# Fitting a minibinder to a DUF302 protein

How does a binder grip a surface where acidic side chains lie beside nonpolar patches and exposed backbone? Covering the patches sheds water, but any polar group buried along the way needs a new partner. This is the problem posed by our target, a DUF302 domain-containing protein from Marichromatium.

Target sequence: MSRITRALCALALLCAPLSSPLAAGGAIVHQAETSLEAALDGLQAAILERGLYINNVLDLGEMFARTGADLGFTEPVYGEARSVEFCSAVLSREMMREDPTRIVNCPFVVSLYTLPDDPATVHAAYRAIPAELQAASPVMREVAELLDALARAALEW

Starting binder, with 84 residues and three helices: MDKFTKEAFLFMSKETYEELKEVSKERREERAYERLLKAAIKELKKKKDKKSKKLIKEFEKELEEAQKKMAELQERFRAIKPRI

Backbone model:
């Protein structure tokens, strides 16, 4: 009996699907129980698996922690917060050839954060691409699908 | 070959790419198993009978083993990353 089959036999199947992400203020957010360290490695692995170039890994949580006391901020916004900036040699060019103002979407960014009161739940978030734009541009739909796949893959690591 | 696979070969060898894909697949499979074990343990703890307590101990041992394998795969990924 496989390892997976044994676990399933010992409990009712998980019948509830994973919650769909909610668009909140122009962001798409997924969440899962994991560590920020694992999600960050998973995000980087997912980006690299697709041949995408990682430009930068930002530590917003460290910047807030370093400056908060001197600026009088005593309530943390995040437990941890990291962002990964990345590019595609092909997809970025296709996106900007269609409309050069789309340079504002480059580099692509996926962000990972925990909230201070729930450090075991990691959120993976990216900027929503308007539904109208996805409907009008297959390239922009492909960008949205890429960002969503990366956010999900980070949490599945 | 899709466009993302072509892009990967701009930055890494085919051997490195295959190793990355293997490690990533194994890591995600172990995470999925870890989550199943955690869910099974949570449900079994509701029952509180002797049979359920025995299964909890067995699944907790497998959970620890899965978490150890996940840590090993994470270190393998970190060893691959500088070669890219």
């Amino acid at each position: 009996m496989s390892r997976i089959t044994r676990a399933l036999c010992a409990l009712a199947l998980l019948c509830a699907p994973l919650s769909s992400p909610l668009a909140a203020g122009g962001a798409i957010v997924h969440q899962a129980e994991t560590s920020l360290e694992a999600a960050l490695d998973g995000l980087q692995a997912a980006i690299l698996e697709r041949g995408l170039y990682i430009n930068n890994v930002l530590d917003l949580g460290e910047m807030f922690a370093r400056t908060g006391a001197d600026l009088g901020f005593t309530e943390p916004v995040y437990g941890e917060a990291r962002s990964v900036e990345f590019c595609s040699a092909v997809l970025s060019r296709e996106m900007m050839r269609e409309d050069p103002t789309r340079i504002v979407n480059c580099p692509f960014v996926v962000s990972l954060y925990t909230l201070p009161d729930d450090p075991a739940t990691v959120h993976a978030a990216y900027r929503a691409i308007p539904a109208e734009l996805q409907a009008a541009s297959p390239v922009m739909r492909e960008v949205a699908e890429l960002l969503d796949a990366l956010a999900r893959a980070a949490l599945e690591w | 070959m899709d466009k993302f696979t072509k892009e990967a070969f701009l930055f890494m060898s085919k051997e490195t790419y295959e190793e990355l894909k293997e490690v990533s697949k194994e890591r995600r499979e172990e995470r999925a198993y870890e989550r199943l074990l955690k869910a099974a343990i949570k449900e079994l703890k509701k029952k509180k009978d002797k049979k359920s307590k025995k299964l909890i101990k067995e699944f907790e041992k497998e959970l620890e083993e899965a978490q150890k394998k996940m840590a090993e795969l994470q270190e393998r990924f970190r060893a691959i990353k500088p070669r890219i």

All structures and shifts in binding described here are computed predictions, untested by experiment. Each mutant is built from the best design so far and compared with it, and its swaps carry forward only if predicted affinity rises.

## Around the target's Leu48 and Glu49

What happens with E7D/L20D/F77Y, one swap in each helix? Predicted affinity falls. The shorter Asp7 loses Glu7's hydrogen bonds to target Ser88 and the Ala89 backbone. Asp20 only grazes target Leu48, where leucine sat snugly, and Tyr77 lets go of target Gln44 and Leu48. An acid near target Glu49 is plausibly unwelcome, though any of the swaps could contribute.

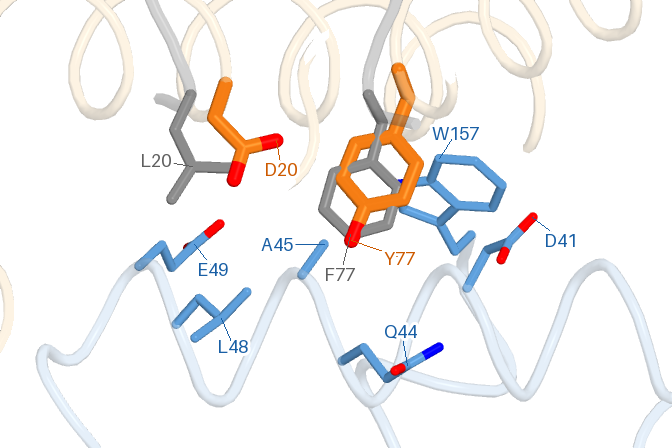
F77Y and L20D, with old side chains in gray, new ones in orange and target residues, including Asp41, Leu48 and Glu49, in blue. Only one of the repeated predictions is pictured each time, with dashes for its possible hydrogen bonds; the text follows the consensus of the predictions, so the two can differ.

And M12L/K21R/Y33W? This mutant is a poorer predicted binder. Loop residue 12 still just brushes target Leu48, Arg21 settles against target Glu49, and Trp33 gives up tyrosine's hydrogen bond to the backbone of target Arg3 while trading target Ile4 for Arg6. That bond may matter, but the contacts offer no clear explanation.

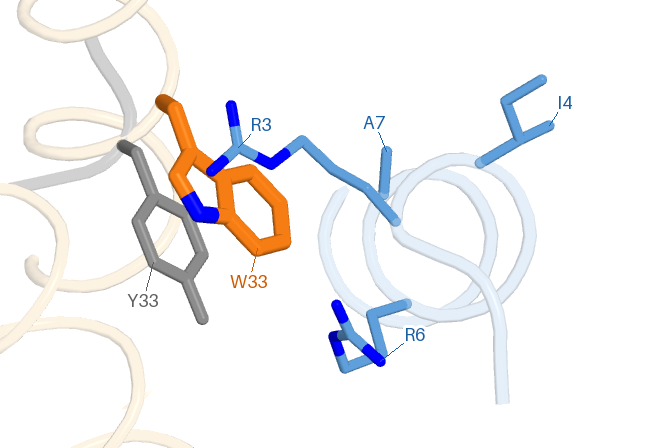
Y33W beside target Arg3, Ile4, Arg6 and Ala7.

What do you expect from Y17H/R28W/E43F, all in helix 2? Predicted affinity falls sharply. His17 keeps tyrosine's hold on target Glu49, and Phe43 finds target Leu13. Trp28, however, loses arginine's salt bridge to Glu49 and its hydrogen bonds to the target backbone at Gly42 and Ala153. A neutral ring probably cannot stand in for that charged donor.

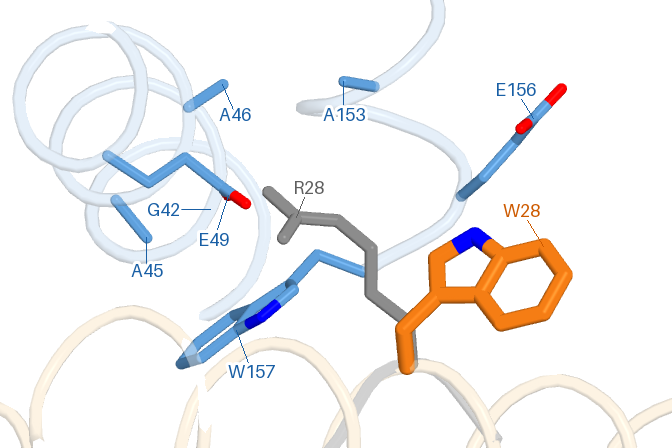
R28W among target Gly42, Glu49, Ala153 and Trp157.

How does F11H/S24M/A40S fare? It is a poorer predicted binder. In the binder's loop, His11 exchanges phenylalanine's contact with target Gly51 and Tyr53 for a hydrogen bond to the Gly51 backbone. Met24 reaches target Ala45 and Ala46 but lacks serine's hydrogen bond to Glu49, and binder Arg28 loses its salt bridge there. Position 40 hardly participates either way. The added nonpolar contact seems not to repay the losses.

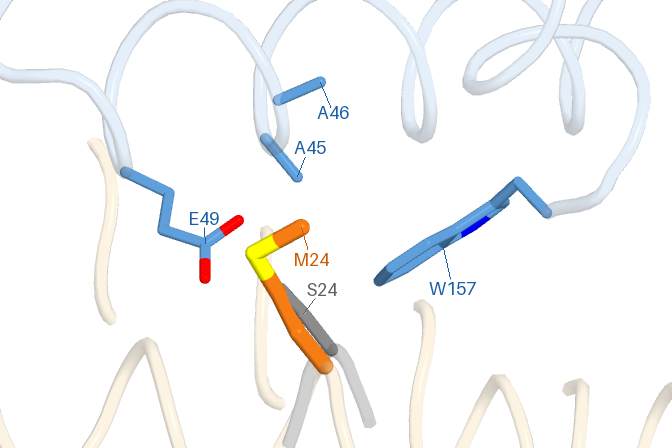
S24M facing target Ala45, Ala46, Glu49 and Trp157.

Where does Y17F/E30A/K81R leave us? Predicted affinity is about unchanged, so the starting design stays. Phe17 loses the hydrogen bond to target Glu49's backbone but spreads onto Arg50 and Gly51. Ala30 drops a salt bridge to target Arg3, while Arg81, in helix 3, adds one to target Asp41. Gains and losses may cancel.

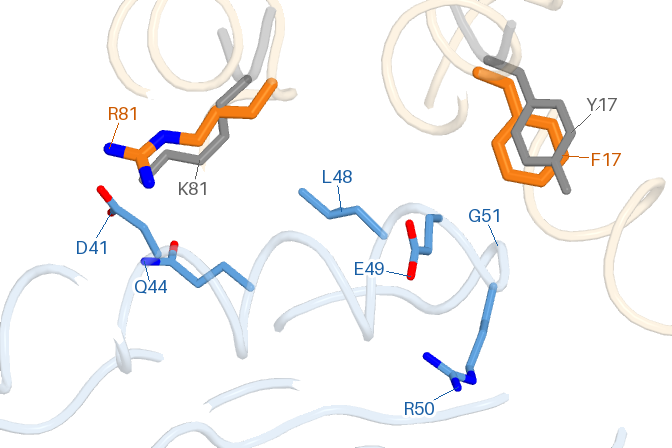
Y17F and K81R with target Asp41, Gln44, Glu49, Arg50 and Gly51.

## The flanks, near target Arg50 and Asp41

What about F4A/R35K/Q74R? Predicted affinity rises, and this becomes the best design so far. In helix 1, Ala4 keeps phenylalanine's contact with target Arg50 but leaves Leu52. Lys35 loses hydrogen bonds to the target backbone at Glu33 and Leu155, and Arg74 only skims target Glu37 and Asp41, losing glutamine's bond to the latter. These losses do not explain the gain. Positive charge near those acids might help, but no swap is isolated.

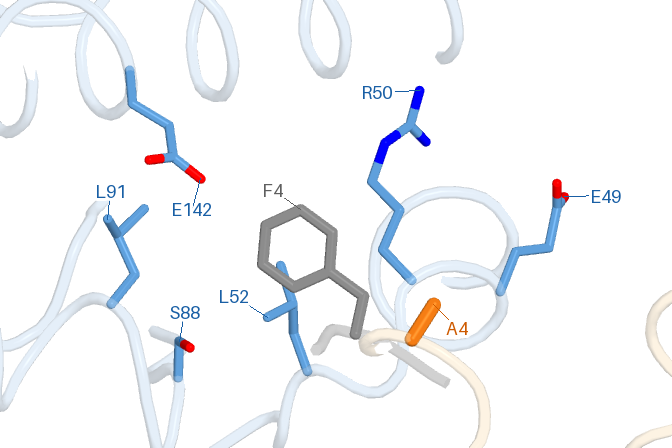
F4A near target Arg50, Leu52 and Leu91.

On this new background, what does R31Y/A39L/K81T do? It makes a much poorer predicted binder. Tyr31 hydrogen-bonds to target Asp41, abandoning arginine's contacts with target Glu156 and the Glu33 backbone. Leu39 loses alanine's contact with target Leu14, and position 81 remains marginal. Removing two positive charges beside an acidic surface is one possible cause.

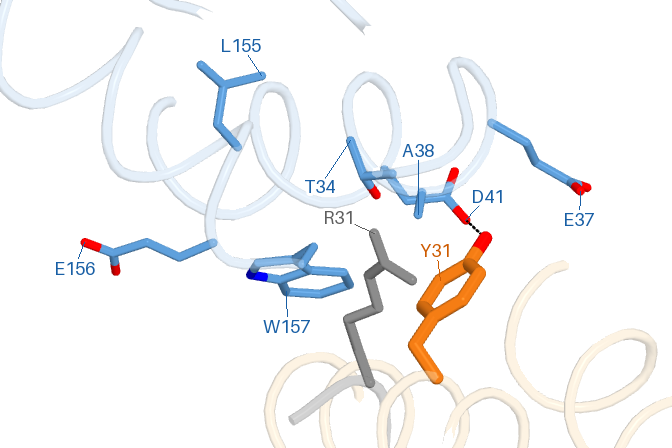
R31Y with target Ala38, Asp41, Glu156 and Trp157.

Which way does K3E/E7Q/S24T/L36E go? Predicted affinity holds roughly level, and the swaps are set aside. Glu3 loses lysine's salt bridge to target Glu142, and Glu36 loses leucine's contact with target Ala10 and Leu11. Gln7 and Thr24 preserve the hydrogen bonds to target Ser88 and Glu49 respectively, which may cushion the change.

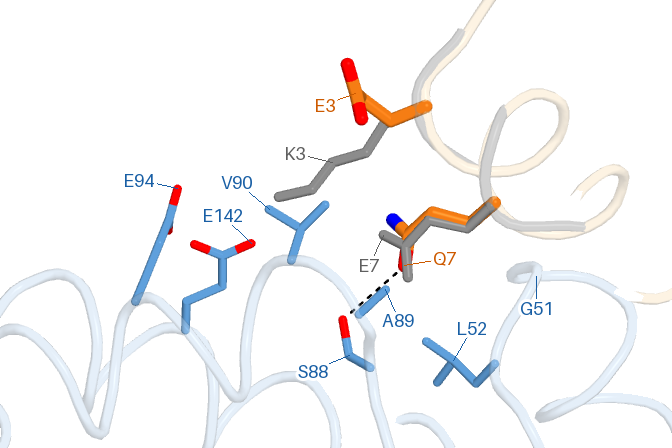
E7Q and K3E beside target Ser88, Val90 and Glu142.

What would you predict for R27E/Y33K/R78P? Predicted affinity falls steeply, and the mutant cannot be placed reliably on the target, so its contacts are unknown. Previously, Arg27 bonded to target Trp157's backbone, Tyr33 rested on target Ala7, and Arg78 paired with target Glu37 and Asp41. Reversing a charge and putting proline into helix 3 could each be disruptive.

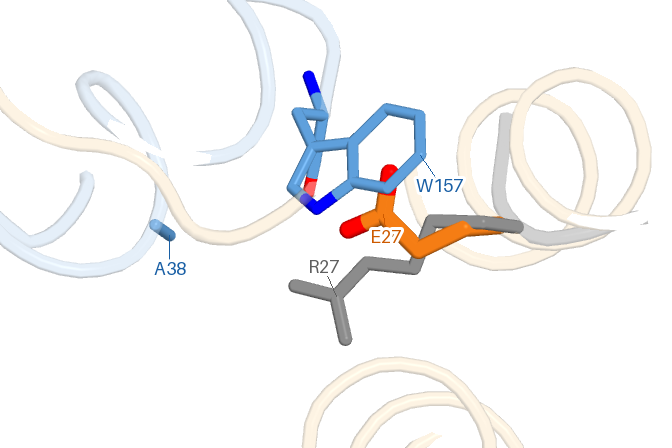
R27E near target Ala38 and Trp157, with the mutant superimposed on the earlier design's pose.

## The target's Gly51 loop and terminal Trp157

How about F11H/L20Y/R28K/E30R? This is a far poorer predicted binder. His11 bonds to target Gly51's backbone but leaves Leu52, Tyr20 loses touch with target Glu49, and Arg30 forfeits the salt bridge to target Arg3. Lys28 still pairs with Glu49 yet lacks arginine's backbone bonds and contact with target Trp157, suggesting that charge alone may not suffice there.

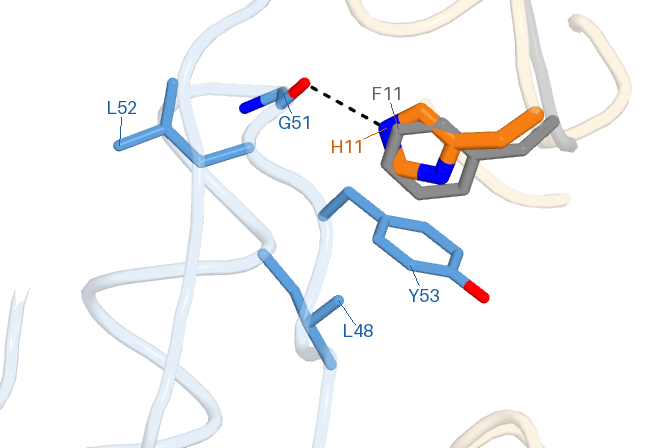
F11H against target Leu48, Gly51, Leu52 and Tyr53.

What follows from E7Q/R31K/R74M/R78E? Predicted affinity falls. Gln7 retains the bond to target Ser88, Lys31 keeps only its contact with target Trp157, and Met74 lies against target Glu37 and Ala38. Glu78 replaces arginine's salt bridges with a negative charge beside target Asp41, making repulsion a reasonable suspect.

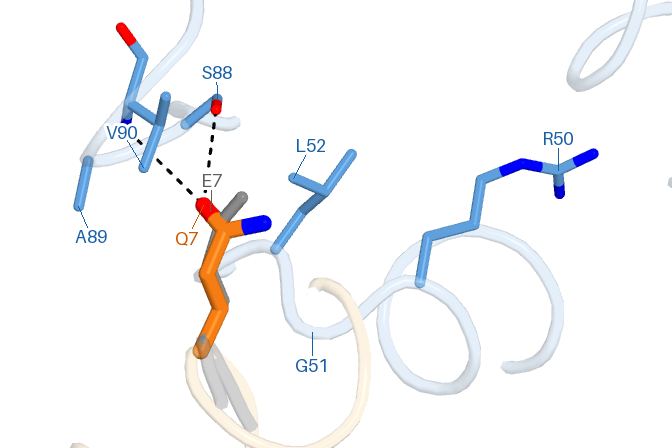
E7Q with target Gly51, Ser88, Ala89 and Val90.

And if the swaps are E7R/K14L/R27H/L36E? The result is a poorer predicted binder. Arg7 reaches target Arg50's backbone but surrenders glutamate's bonds to Ser88 and Ala89. His27 still touches target Trp157 without bonding to its backbone, Glu36 again leaves target Ala10 and Leu11, and position 14 stays off the interface. The missing hydrogen bonds may account for the decline.

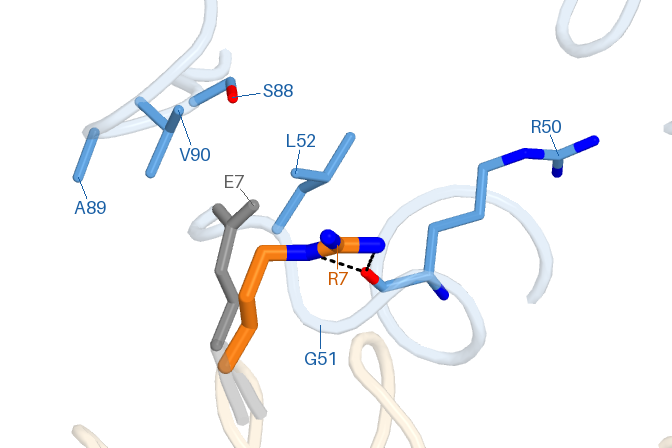
E7R near target Arg50, Gly51, Ser88 and Ala89.

What comes of S24H/R28I/F59I/I84K? Predicted affinity falls a long way. His24 keeps a hydrogen bond to target Glu49, but Ile28 can supply none of arginine's polar interactions. Ile59 loses contact with target Leu13, and Lys84, at the binder's tail, leaves target Leu48. Position 28 again looks important, though it never changes alone.

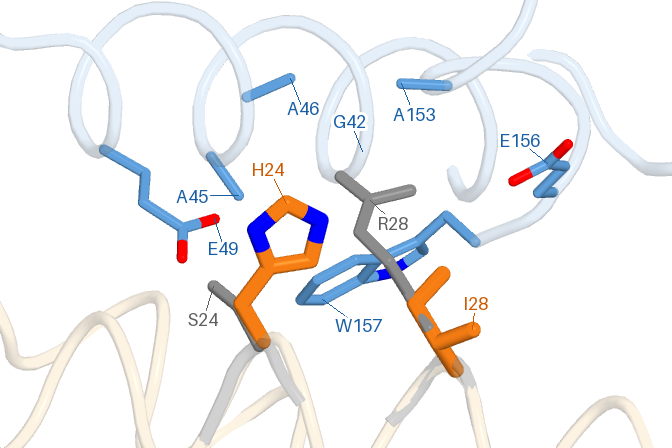
R28I and S24H among target Gly42, Glu49, Glu156 and Trp157.

How does A4Y/E30D/R31V compare? It is a poorer predicted binder. Tyr4 trades target Arg50 for Leu52 and a hydrogen bond to Glu142. Meanwhile, the shorter Asp30 loses the salt bridge to target Arg3, Val31 cannot bond to target Glu33's backbone, and binder Ser24 loses its bond to target Glu49. The losses along helix 2 may outweigh the new contacts.

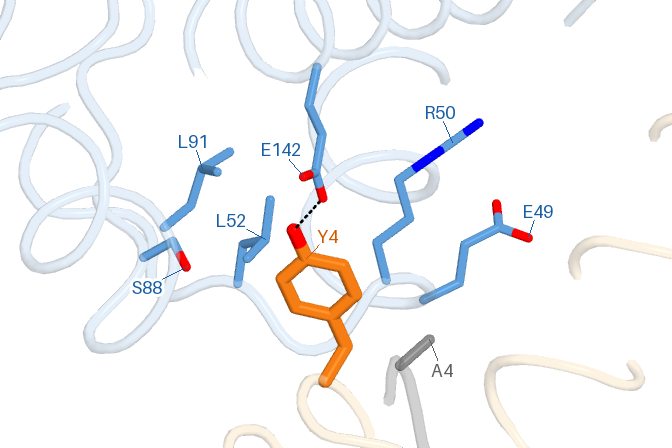
A4Y beside target Arg50, Leu52 and Glu142.

What is your guess for F11Y/L20F/F77M? Predicted affinity falls heavily, with no trustworthy arrangement of the complex to inspect. Before the swaps, Phe11 covered target Gly51 through Tyr53, Leu20 met target Leu48 and Glu49, and Phe77 lay across target Asp41, Gln44, Ala45 and Trp157. The replacements remain largely nonpolar, so shape may matter here as well.

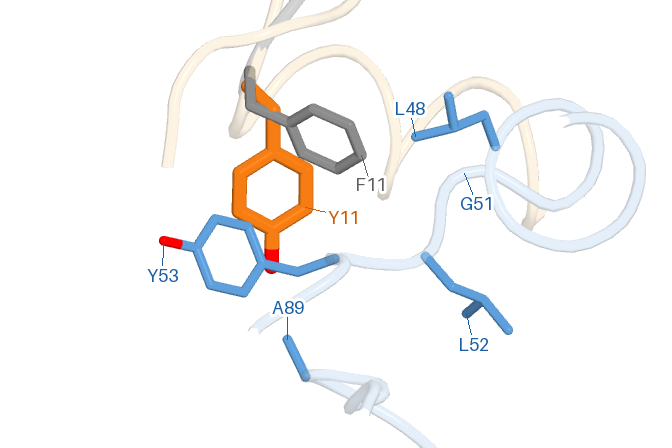
F11Y near target Gly51, Leu52 and Tyr53.

## The target's Ser88 loop and Ala45 patch

What happens with K3R/E7Q/L10G/S24I? This mutant is a better predicted binder and becomes the best design so far. Binder Arg3 preserves the salt bridge to target Glu142, and Gly10 removes a side chain that scarcely reached the target. Gln7, whose amide both donates and accepts hydrogen bonds, holds target Ser88 and the backbone of Arg50, Ala89 and Val90. Ile24 trades serine's bond to target Glu49 for nonpolar contact with Ala45. Both changes plausibly help, but E7Q also appears in mutants that bring no gain, so credit belongs to the combination.

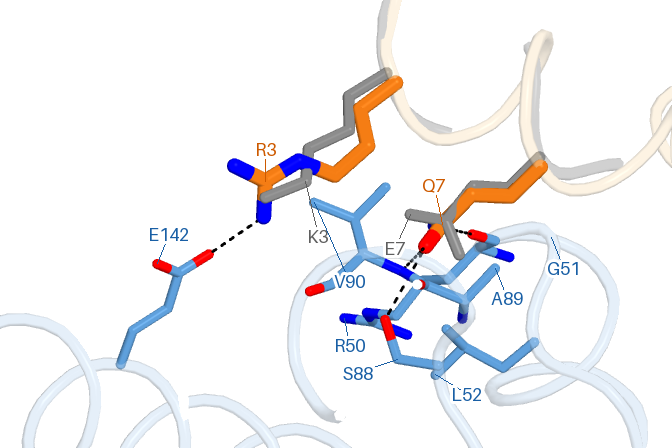
E7Q and K3R with target Arg50, Ser88, Ala89, Val90 and Glu142.

From there, where does I24T/K48G/R74Q/F77Y lead? Predicted affinity falls. Thr24 restores a hydrogen bond to target Glu49 but leaves Ala45. Gln74 exchanges a salt bridge with target Glu37 for hydrogen bonds to Asp41 and Trp157, while Tyr77 bonds to the target backbone and leaves Leu48. The binder's own position 48 makes no lasting contact either way. New hydrogen bonds may gain little when water can supply them too.

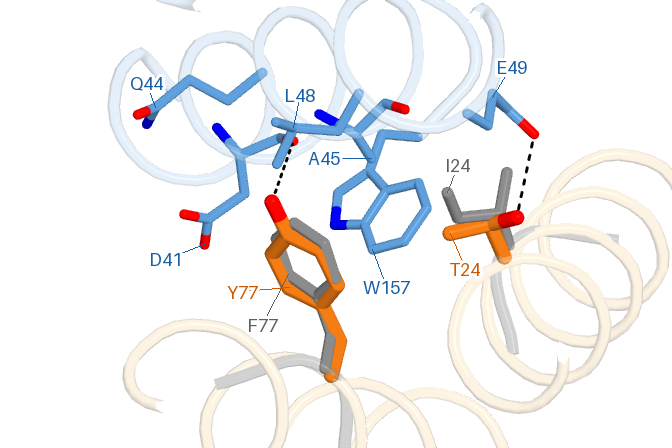
F77Y and I24T near target Asp41, Ala45, Leu48 and Glu49, with the old binder superimposed on the new pose.

And what of I24Y/R31I/I84W? It is a much poorer predicted binder. Tyr24 adds contact with target Ala46, and Trp84 extends from target Leu48 to Gln44, Ile54 and Val57. But Ile31 loses the bond to target Trp157's backbone, and binder Arg28 loses its salt bridge to target Glu49. As with methionine, a large residue at position 24 may crowd that pair.

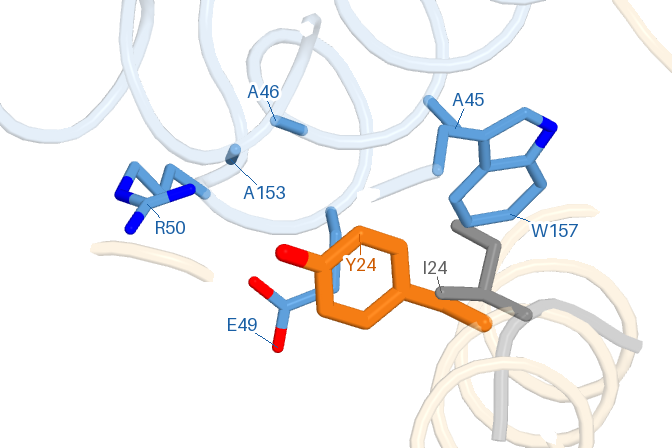
I24Y facing target Ala45, Ala46, Glu49 and Trp157.

## The whole interface

The best design overall combines F4A/R35K/Q74R with K3R/E7Q/L10G/S24I. It is a better predicted binder than the start, and its interface is modelled with confidence.

Final sequence: MDRATKQAFGFMSKETYEELKEVIKERREERAYEKLLKAAIKELKKKKDKKSKKLIKEFEKELEEAQKKMAELRERFRAIKPRI

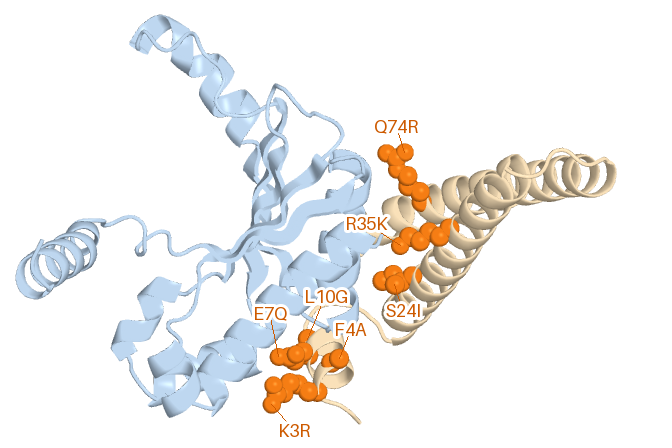
The final complex, with the target in pale blue, the binder in pale orange and side chains that differ from the start as orange spheres.

So what does this target want? Because swaps always come in groups, each preference is an inference. The predictions favor positive side chains opposite its acids: binder Arg28 at Glu49, Arg74 at Glu37, Arg78 at Glu37 and Asp41, and Arg3 at Glu142. They also favor binder Arg27 and Arg31 bonding to the backbone of target Trp157, and a glutamine or glutamate at position 7 that reaches target Ser88.

Between these polar anchors, they favor fitted nonpolar residues: binder Phe11 over the target's Gly51 loop, Leu20, Phe77 and Ile84 around target Leu48, and Ile24 against target Ala45, with alanine sufficient at position 4. They disfavor replacing Arg28 or Arg31, putting acids at positions 20, 27 or 78, placing proline at 78, and adding a long or aromatic side chain at 24.